# A nanobody against a Synechococcus transglycosylase domain

An arginine projects from a helix of our target, a transglycosylase SLT domain-containing protein from an unclassified Synechococcus. Around it lie a second arginine, a glutamate and a largely nonpolar patch containing a methionine.

The target sequence was: MLTAIRQVWPAAHHESAIRLARLESGLSPTARGCAGACLGLFQIHYSANRQLMAAMGIHTPDQLLDPVVNSTVAYRLFRESGWSPWGGQP

The starting nanobody was: QVQLQESGGGLVQAGGSLRLSCAASGSISSINEMDWDRQAPGKQRELVATIFGDGSIRYADSVKGRFTISRDNAKNTVYLQMNSLKPEDTAVYYCNAFIQLESGLSRLYWGQGTQVTVSS

A model of the two together, with the target as the first chain:
């Protein structure tokens, strides 16, 4: 799990990204929250991000259970909007 | 294994133009996304431009109308045409790519960066 975050996020953000993943999923790549709508390590809401998912070649929600894929989507959201997708957390 | 190679950076006067290139090589099934990021001294890295596998494009507001991202699929190469350059565009520019490997897995790769310096 930590490897998936460190592969994707720049070193300056490793501690914050790891803290967020612990908060969101307990570092579990198979976590499901929001009544099943939030998926994986960073609790990505597939349907709310459907246009981005399609553009990134992510065509099913279960692809977000791959921790490297999930980290990649999370880092892209962070690059666009900072921590806002997670309510300003970590 | 996949490798990204950036080129085209340099020194240019304000109002000038540069074209950056990012070439991807290795065992690639498809390229789902290619991005240009930049980082100026003392600032956070910011996303500049994106081209997705379906050809859709996004730009940061600070570069809209001045920068153009494009792709040559035959060469697995993405370009960033930077026009009307300003001193504020001075930064290290990084390419990165979200690539589907022949194994079916998708993985993110980073280039090493290329320096762009715009003098007044």

Every structure here was computed, and every verdict on binding came from a prediction about the interface, with nothing measured. Numbering runs sequentially along each chain, without an antibody scheme.

That first arginine was target Arg76. It formed salt bridges with nanobody Glu33 and Asp35 and a hydrogen bond with Thr50, while nanobody Phe52 and Phe98 lay against target Met56. All substitutions were in the nanobody, and we will compare each mutant with the parent, the best design up to that point.

## Aspartate 35 to glutamate, serine 56 to threonine, leucine 108 to tyrosine

Predicted affinity decreased sharply. In the parent, Asp35 in CDR1 paired with target Arg76 and Arg79, Leu108 in CDR3 rested on target Val8 and Thr72, and Ser56 in CDR2 had no steady partner. The larger side chains may have crowded the interface, but the mutant had no reliable pose to inspect.

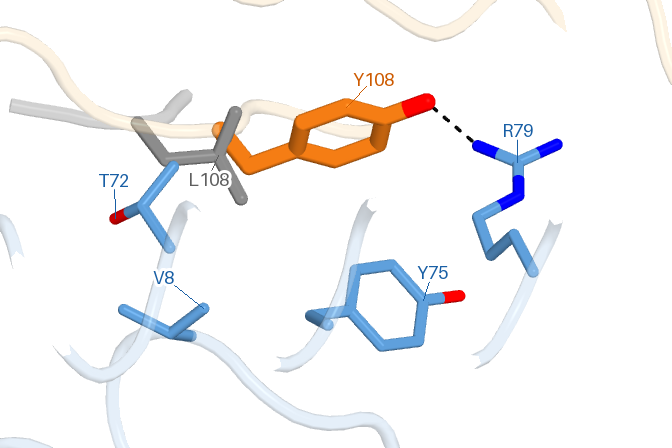
Leucine 108 to tyrosine near target Val8, Thr72, Tyr75 and Arg79, with the old side chain gray, the new one orange and target residues blue. In every panel, a dashed line is a polar contact in that particular model; the text counts only contacts that most of the models share.

## Arginine 58 to glutamate, serine 106 to glycine, arginine 107 to lysine

This mutant was predicted to bind more weakly, and its position on the target was uncertain. Arg58 in CDR2 had formed a salt bridge with target Glu80, so reversing its charge plausibly introduced repulsion. In CDR3, Arg107 had paired with target Asp66, while Ser106 only grazed the surface.

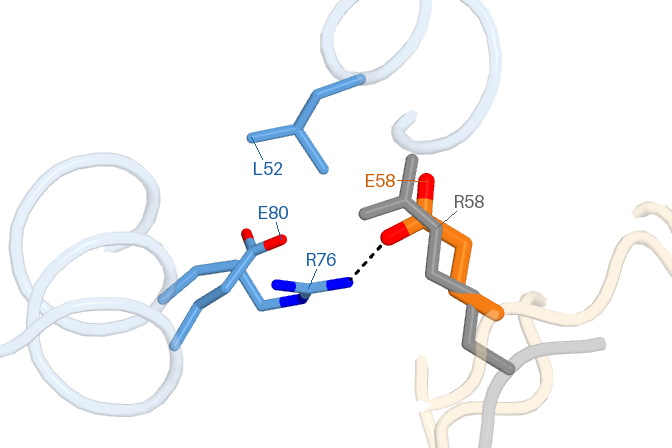
Arginine 58 to glutamate near target Leu52, Arg76 and Glu80.

## Phenylalanine 52 to histidine, phenylalanine 98 to leucine

Predicted affinity was lower. Phe52 in CDR2 had covered target Leu52, Ala55, Met56 and Arg76, and Phe98 in CDR3 had covered target Met56, Val69 and Thr72. Making one more polar and the other smaller may have cost too much hydrophobic contact, although no dependable pose emerged to confirm this.

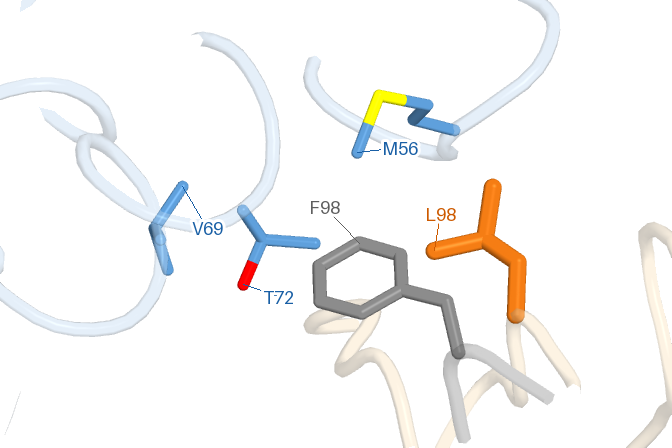
Phenylalanine 98 to leucine near target Met56, Val69 and Thr72.

## Asparagine 96 to tyrosine, phenylalanine 98 to tyrosine

These CDR3 substitutions were computed to be unfavorable, and the docking was unresolved. Asn96 had only brushed target Arg79, and tyrosine demands much more room. At 98, the added hydroxyl may have lacked a partner in the mostly nonpolar patch around target Met56 and Val69.

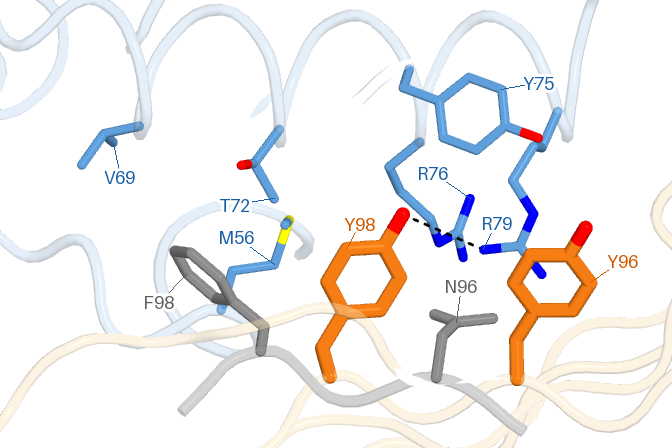
Tyrosine substitutions at 96 and 98 near target Met56, Val69, Thr72, Tyr75, Arg76 and Arg79.

## Asparagine 32 to glycine, threonine 50 to alanine, phenylalanine 52 to arginine

Here predicted affinity fell steeply. Asn32 in CDR1 had hydrogen-bonded to the backbone of target Met56, and Thr50 in CDR2 to target Arg76. Neither replacement side chain could do that, and arginine at 52 would bring positive charge beside target Arg76. Without a credible pose, these remained possible explanations.

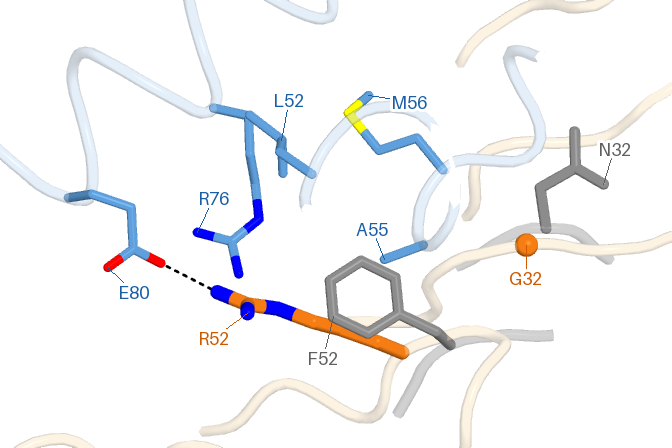
Phenylalanine 52 to arginine and asparagine 32 to glycine near target Leu52, Ala55, Met56, Arg76 and Glu80.

## Glutamate 33 to serine, phenylalanine 52 to tyrosine, serine 56 to arginine

Predicted affinity was essentially unchanged, and the parent stayed. Ser33 in CDR1 replaced the salt bridge to target Arg76 with a hydrogen bond. Tyr52 kept the ring's packing and reached target Glu80 with its hydroxyl, while Arg56 made only glancing contacts. Notice that the charge at 33 appeared dispensable, at least in this company.

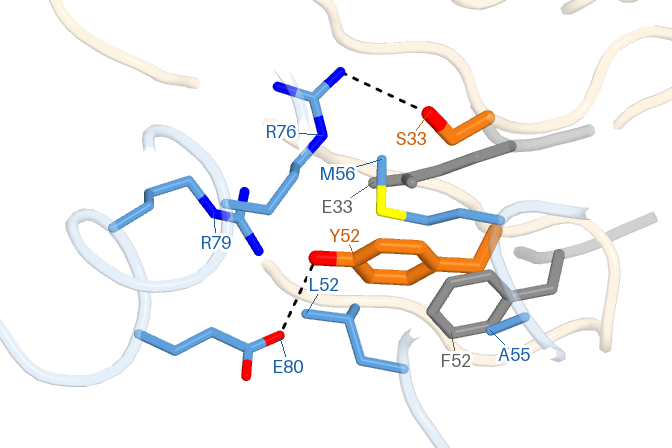
Phenylalanine 52 to tyrosine and glutamate 33 to serine near target Leu52, Ala55, Met56, Arg76, Arg79 and Glu80.

## Phenylalanine 52 to tyrosine, arginine 58 to glutamine, phenylalanine 98 to tyrosine

The mutant was predicted to bind more weakly and could not be placed with confidence. Tyr52 had just been accommodated, so suspicion fell on the other two substitutions. Neutral glutamine could not keep the salt bridge to target Glu80, and Tyr98 again added a hydroxyl where the parent used nonpolar packing.

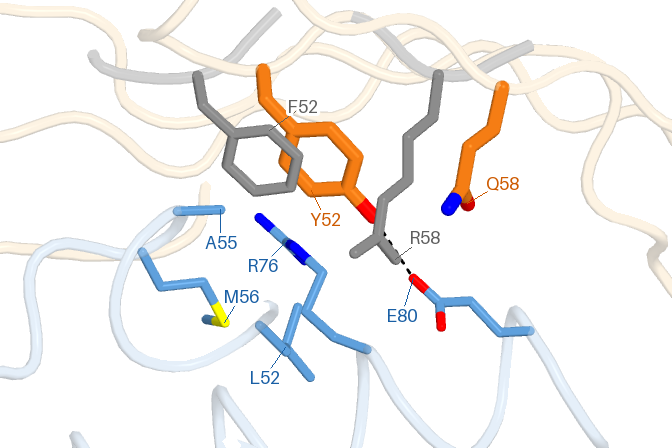
Phenylalanine 52 to tyrosine and arginine 58 to glutamine near target Leu52, Ala55, Met56, Arg76 and Glu80.

## Glutamate 33 to methionine, serine 106 to asparagine

Predicted affinity increased greatly, and this mutant became the parent. Met33 gave up the salt bridge but packed against both target Met56 and Arg76. An arginine has a hydrocarbon stem as well as a charged tip, and flexible methionine can lie along it. Asn106 only skimmed target Gln63 and Val69, which suggested that Met33 mattered more, though neither was tried alone.

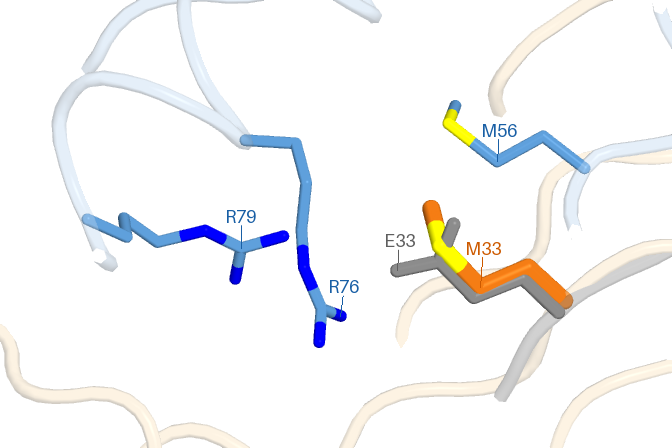
Glutamate 33 to methionine near target Met56, Arg76 and Arg79.

## Asparagine 32 to tyrosine, phenylalanine 52 to tyrosine, glycine 53 to alanine

Against the new parent, predicted affinity was much lower. Tyr32 lost the asparagine's hydrogen bond and packing at target Met56, making only faint contact in return. Yet Tyr52 gained a hydrogen bond to target Arg76, and Ala53 in CDR2 a backbone bond to target Ala55, so the contacts explained the drop only partly.

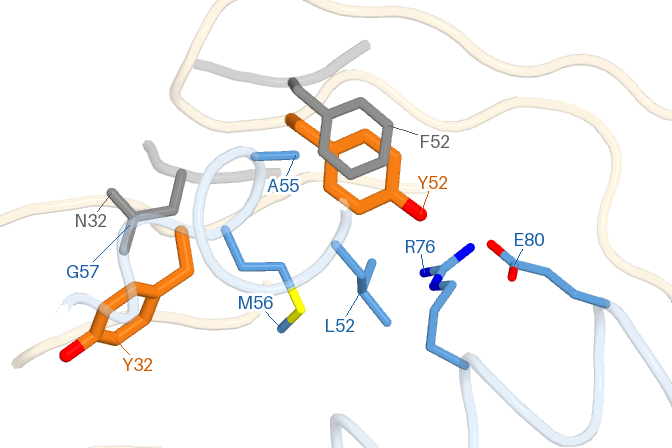
Tyrosine substitutions at 32 and 52 near target Leu52, Ala55, Met56, Gly57, Arg76 and Glu80.

## Aspartate 35 to glycine, glycine 53 to alanine, phenylalanine 98 to leucine

This combination was computed to be unfavorable. Gly35 surrendered the salt bridges to target Arg76 and Arg79, while Ala53 again bonded to the target Ala55 backbone. Leu98 kept only target Thr72 among the ring's partners. Nanobody Asn32 and Met33 also stopped packing on target Met56, and leaving that methionine less covered may have been costly.

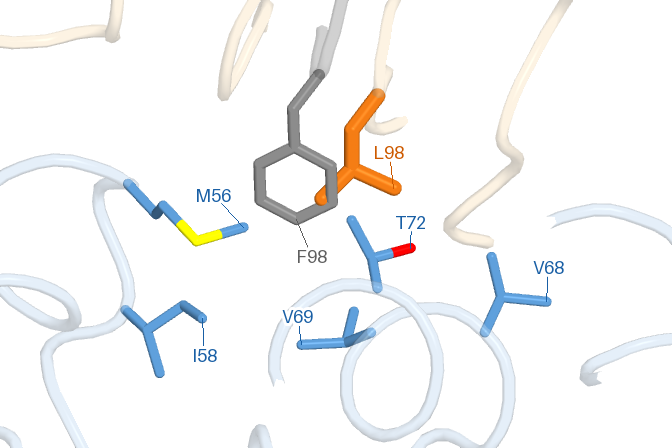
Phenylalanine 98 to leucine near target Met56, Ile58, Val68, Val69 and Thr72.

## Asparagine 32 to tyrosine, isoleucine 57 to threonine, leucine 105 to isoleucine

Predicted affinity decreased markedly. Tyr32 lay against target Met56 and Gly57 without the old hydrogen bond, and nanobody Phe52 lost its hold on target Leu52 and Met56. Thr57 in CDR2 and Ile105 in CDR3 had no steady partners. Perhaps the new ring disturbed its neighbors in this setting.

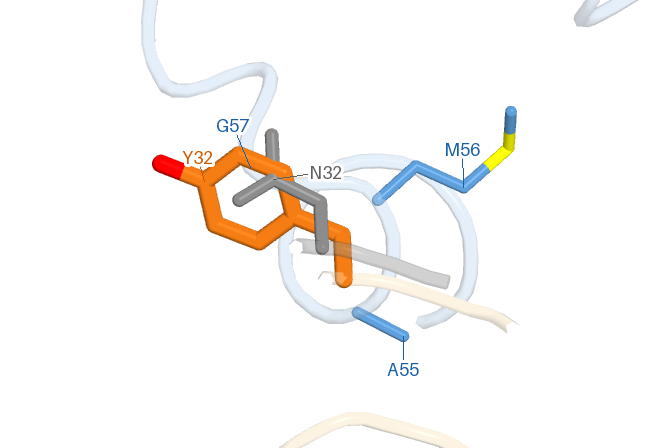
Asparagine 32 to tyrosine near target Ala55, Met56 and Gly57.

## Aspartate 35 to serine, threonine 50 to serine, phenylalanine 52 to proline

The result was predicted to bind far more weakly. Ser35 lost both salt bridges, and Ser50 kept the hydrogen bond to target Arg76 but lost the packing. Pro52 reached only target Ala55, abandoning target Leu52 and Met56. Three smaller side chains probably left the interface underfilled.

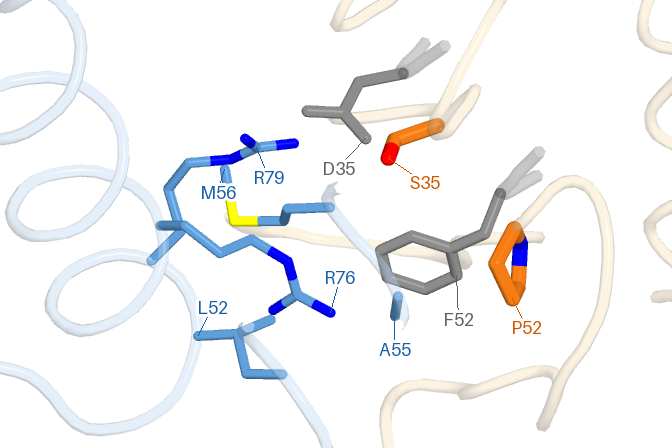
Phenylalanine 52 to proline and aspartate 35 to serine near target Leu52, Ala55, Met56, Arg76 and Arg79.

## Arginine 58 to glutamine, asparagine 96 to threonine, phenylalanine 98 to tyrosine

These were computed to be strongly unfavorable, with no trustworthy pose. Asn96 had made little direct contact. Gln58 and Tyr98 had appeared together before, and the same concerns applied: no positive charge for target Glu80, and a polar group near the target's hydrophobic patch.

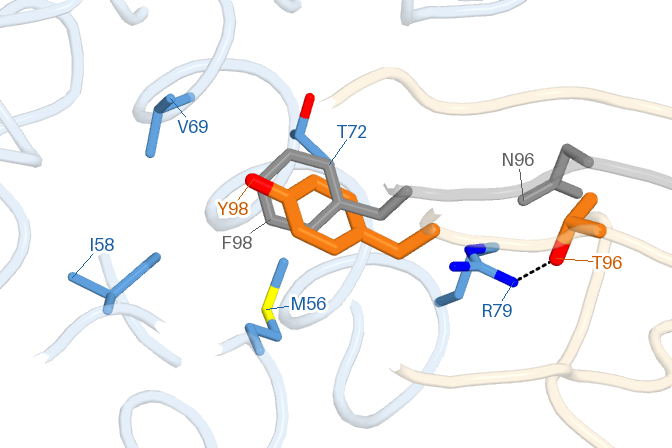
Phenylalanine 98 to tyrosine and asparagine 96 to threonine near target Met56, Ile58, Val69, Thr72 and Arg79.

## Asparagine 32 to tyrosine, glycine 53 to alanine, phenylalanine 98 to leucine

Predicted affinity was higher, and all three substitutions were carried forward. Leu98 kept target Val69 and Thr72 but released target Met56 and Ile58, exactly the pair that Tyr32 now covered. Ala53 packed on target Met56, and both it and nanobody Asp54 made backbone hydrogen bonds to target Ala55.

Each substitution had already appeared in mutants with lower predicted affinity, so why the difference? A reasonable inference is that leucine vacated space and tyrosine filled it. Earlier mutants had supplied only one half of that exchange.

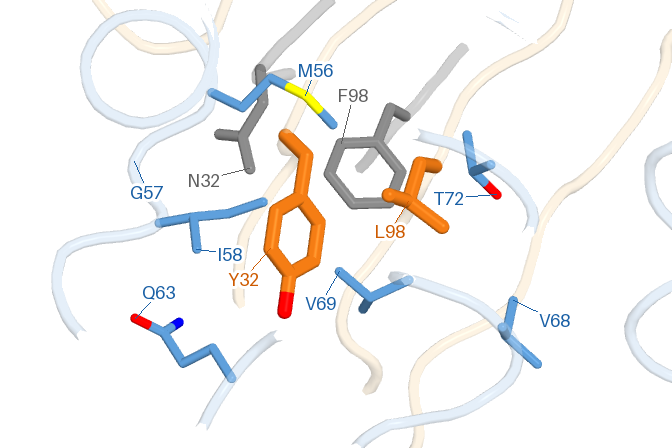
Phenylalanine 98 to leucine and asparagine 32 to tyrosine near target Met56, Gly57, Ile58, Gln63, Val68, Val69 and Thr72.

## Phenylalanine 52 to leucine, serine 56 to histidine, leucine 108 to methionine

Predicted affinity dropped a long way. The new leucine at 52 no longer reached target Leu52, and nanobody Met33 slipped off target Met56. His56, like the serine, hardly met the target. Met108 actually added packing on target Gln7 and Thr72, so more contact there did not rescue the mutant.

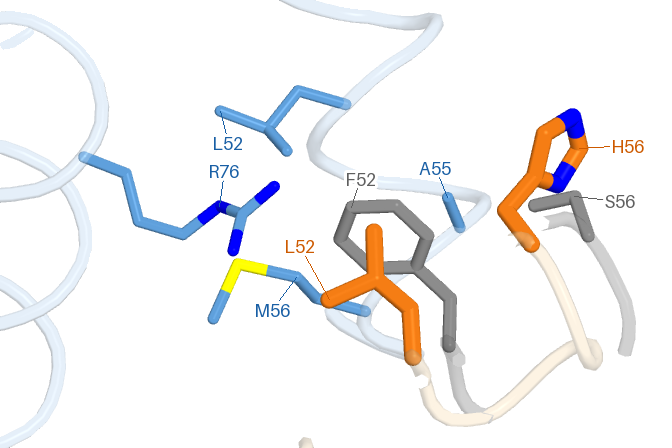
Phenylalanine 52 to leucine and serine 56 to histidine near target Leu52, Ala55, Met56 and Arg76.

## Tyrosine 32 to valine, threonine 50 to aspartate, aspartate 54 to tyrosine

This mutant was predicted to bind much more weakly, and its placement was unreliable. Valine was probably too short to cover target Met56 and Ile58, and a bulky ring at 54 may have upset the CDR2 contact with target Ala55. Asp50 offered target Arg76 an opposite charge, but that did not save the combination.

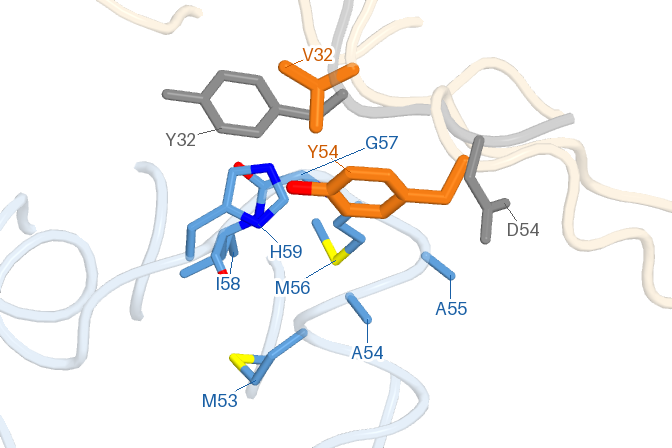
Tyrosine 32 to valine and aspartate 54 to tyrosine, laid onto the parent's pose, near target Met53 through His59.

## Aspartate 35 to glycine, phenylalanine 52 to tyrosine, leucine 105 to isoleucine

Predicted affinity increased, giving a new parent. Tyr52 held target Leu52, Ala55 and Met56 but released target Arg76, and Ile105 remained out of steady contact. Gly35 lost its salt bridge to target Arg76, and nanobody Asp37 lost its own to target Arg79. Meanwhile, nanobody Met33 moved from target Met56 onto Thr72 and Arg76. Glycine may have made room for that shift, but the contacts did not clearly account for the gain.

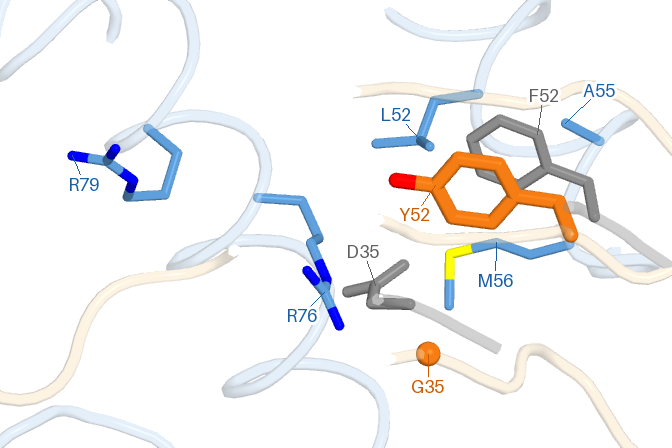
Phenylalanine 52 to tyrosine and aspartate 35 to glycine near target Leu52, Ala55, Met56, Arg76 and Arg79.

## Arginine 58 to isoleucine, asparagine 96 to tyrosine, asparagine 106 to tyrosine

Predicted affinity was far lower, and no convincing pose was found. Isoleucine could not pair with target Glu80. Asn106 had by now settled against target Asp66 and Val69, hydrogen-bonding to the aspartate, while Asn96 just touched target Arg76. Tyrosine may have been too large at either position.

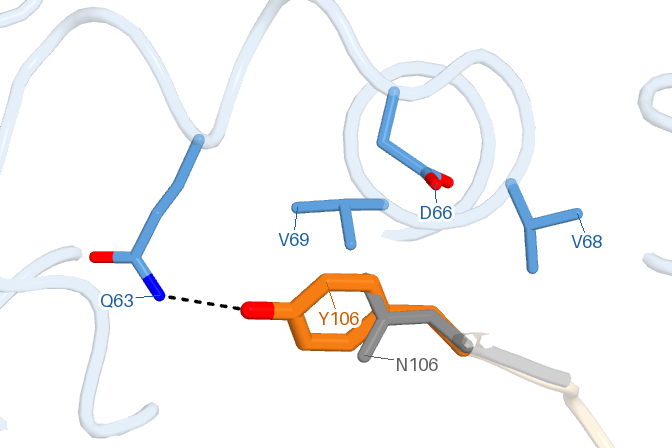
Asparagine 106 to tyrosine near target Gln63, Asp66, Val68 and Val69.

## What the target wanted from a binder

The best design carried Tyr32, Met33, Gly35, Tyr52, Ala53, Leu98, Ile105 and Asn106. It had a confidently modelled interface and was predicted to bind far more tightly than the starting nanobody.

Its sequence was: QVQLQESGGGLVQAGGSLRLSCAASGSISSIYMMGWDRQAPGKQRELVATIYADGSIRYADSVKGRFTISRDNAKNTVYLQMNSLKPEDTAVYYCNALIQLESGINRLYWGQGTQVTVSS

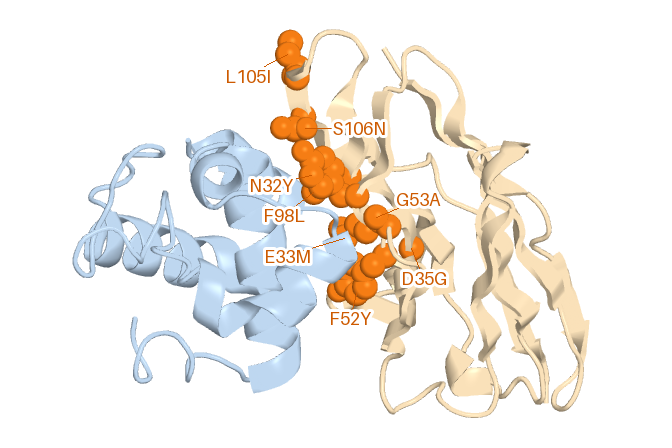
The final complex, with the target pale blue, the nanobody pale orange and side chains that differ from the start as orange spheres.

So what did the predictions favor? First, hydrophobic cover around target Met56. That came from phenylalanine or tyrosine at nanobody position 52, and from Tyr32 paired with the smaller Leu98, while Ala53 and Asp54 bonded to the target Ala55 backbone. Around target Arg76, the predictions favored Met33 for packing and Thr50 for a hydrogen bond, and the acids at 33 and 35 proved dispensable.

At the edges, the favored design kept Arg58 opposite target Glu80, Asn106 beside target Asp66, and Leu108 against target Gln7 and Val8. The nanobody framework added backbone-directed hydrogen bonds from Arg45 and Trp110.

As for what to avoid, predicted affinity fell in every mutant that replaced Thr50, Arg58, Asn96 or Leu108, put tyrosine at 98, or put histidine, arginine, proline or leucine at 52. Those substitutions always came with others, so none could be blamed alone. Above all, the predictions favored neighboring side chains whose sizes complemented one another over the target's nonpolar patch.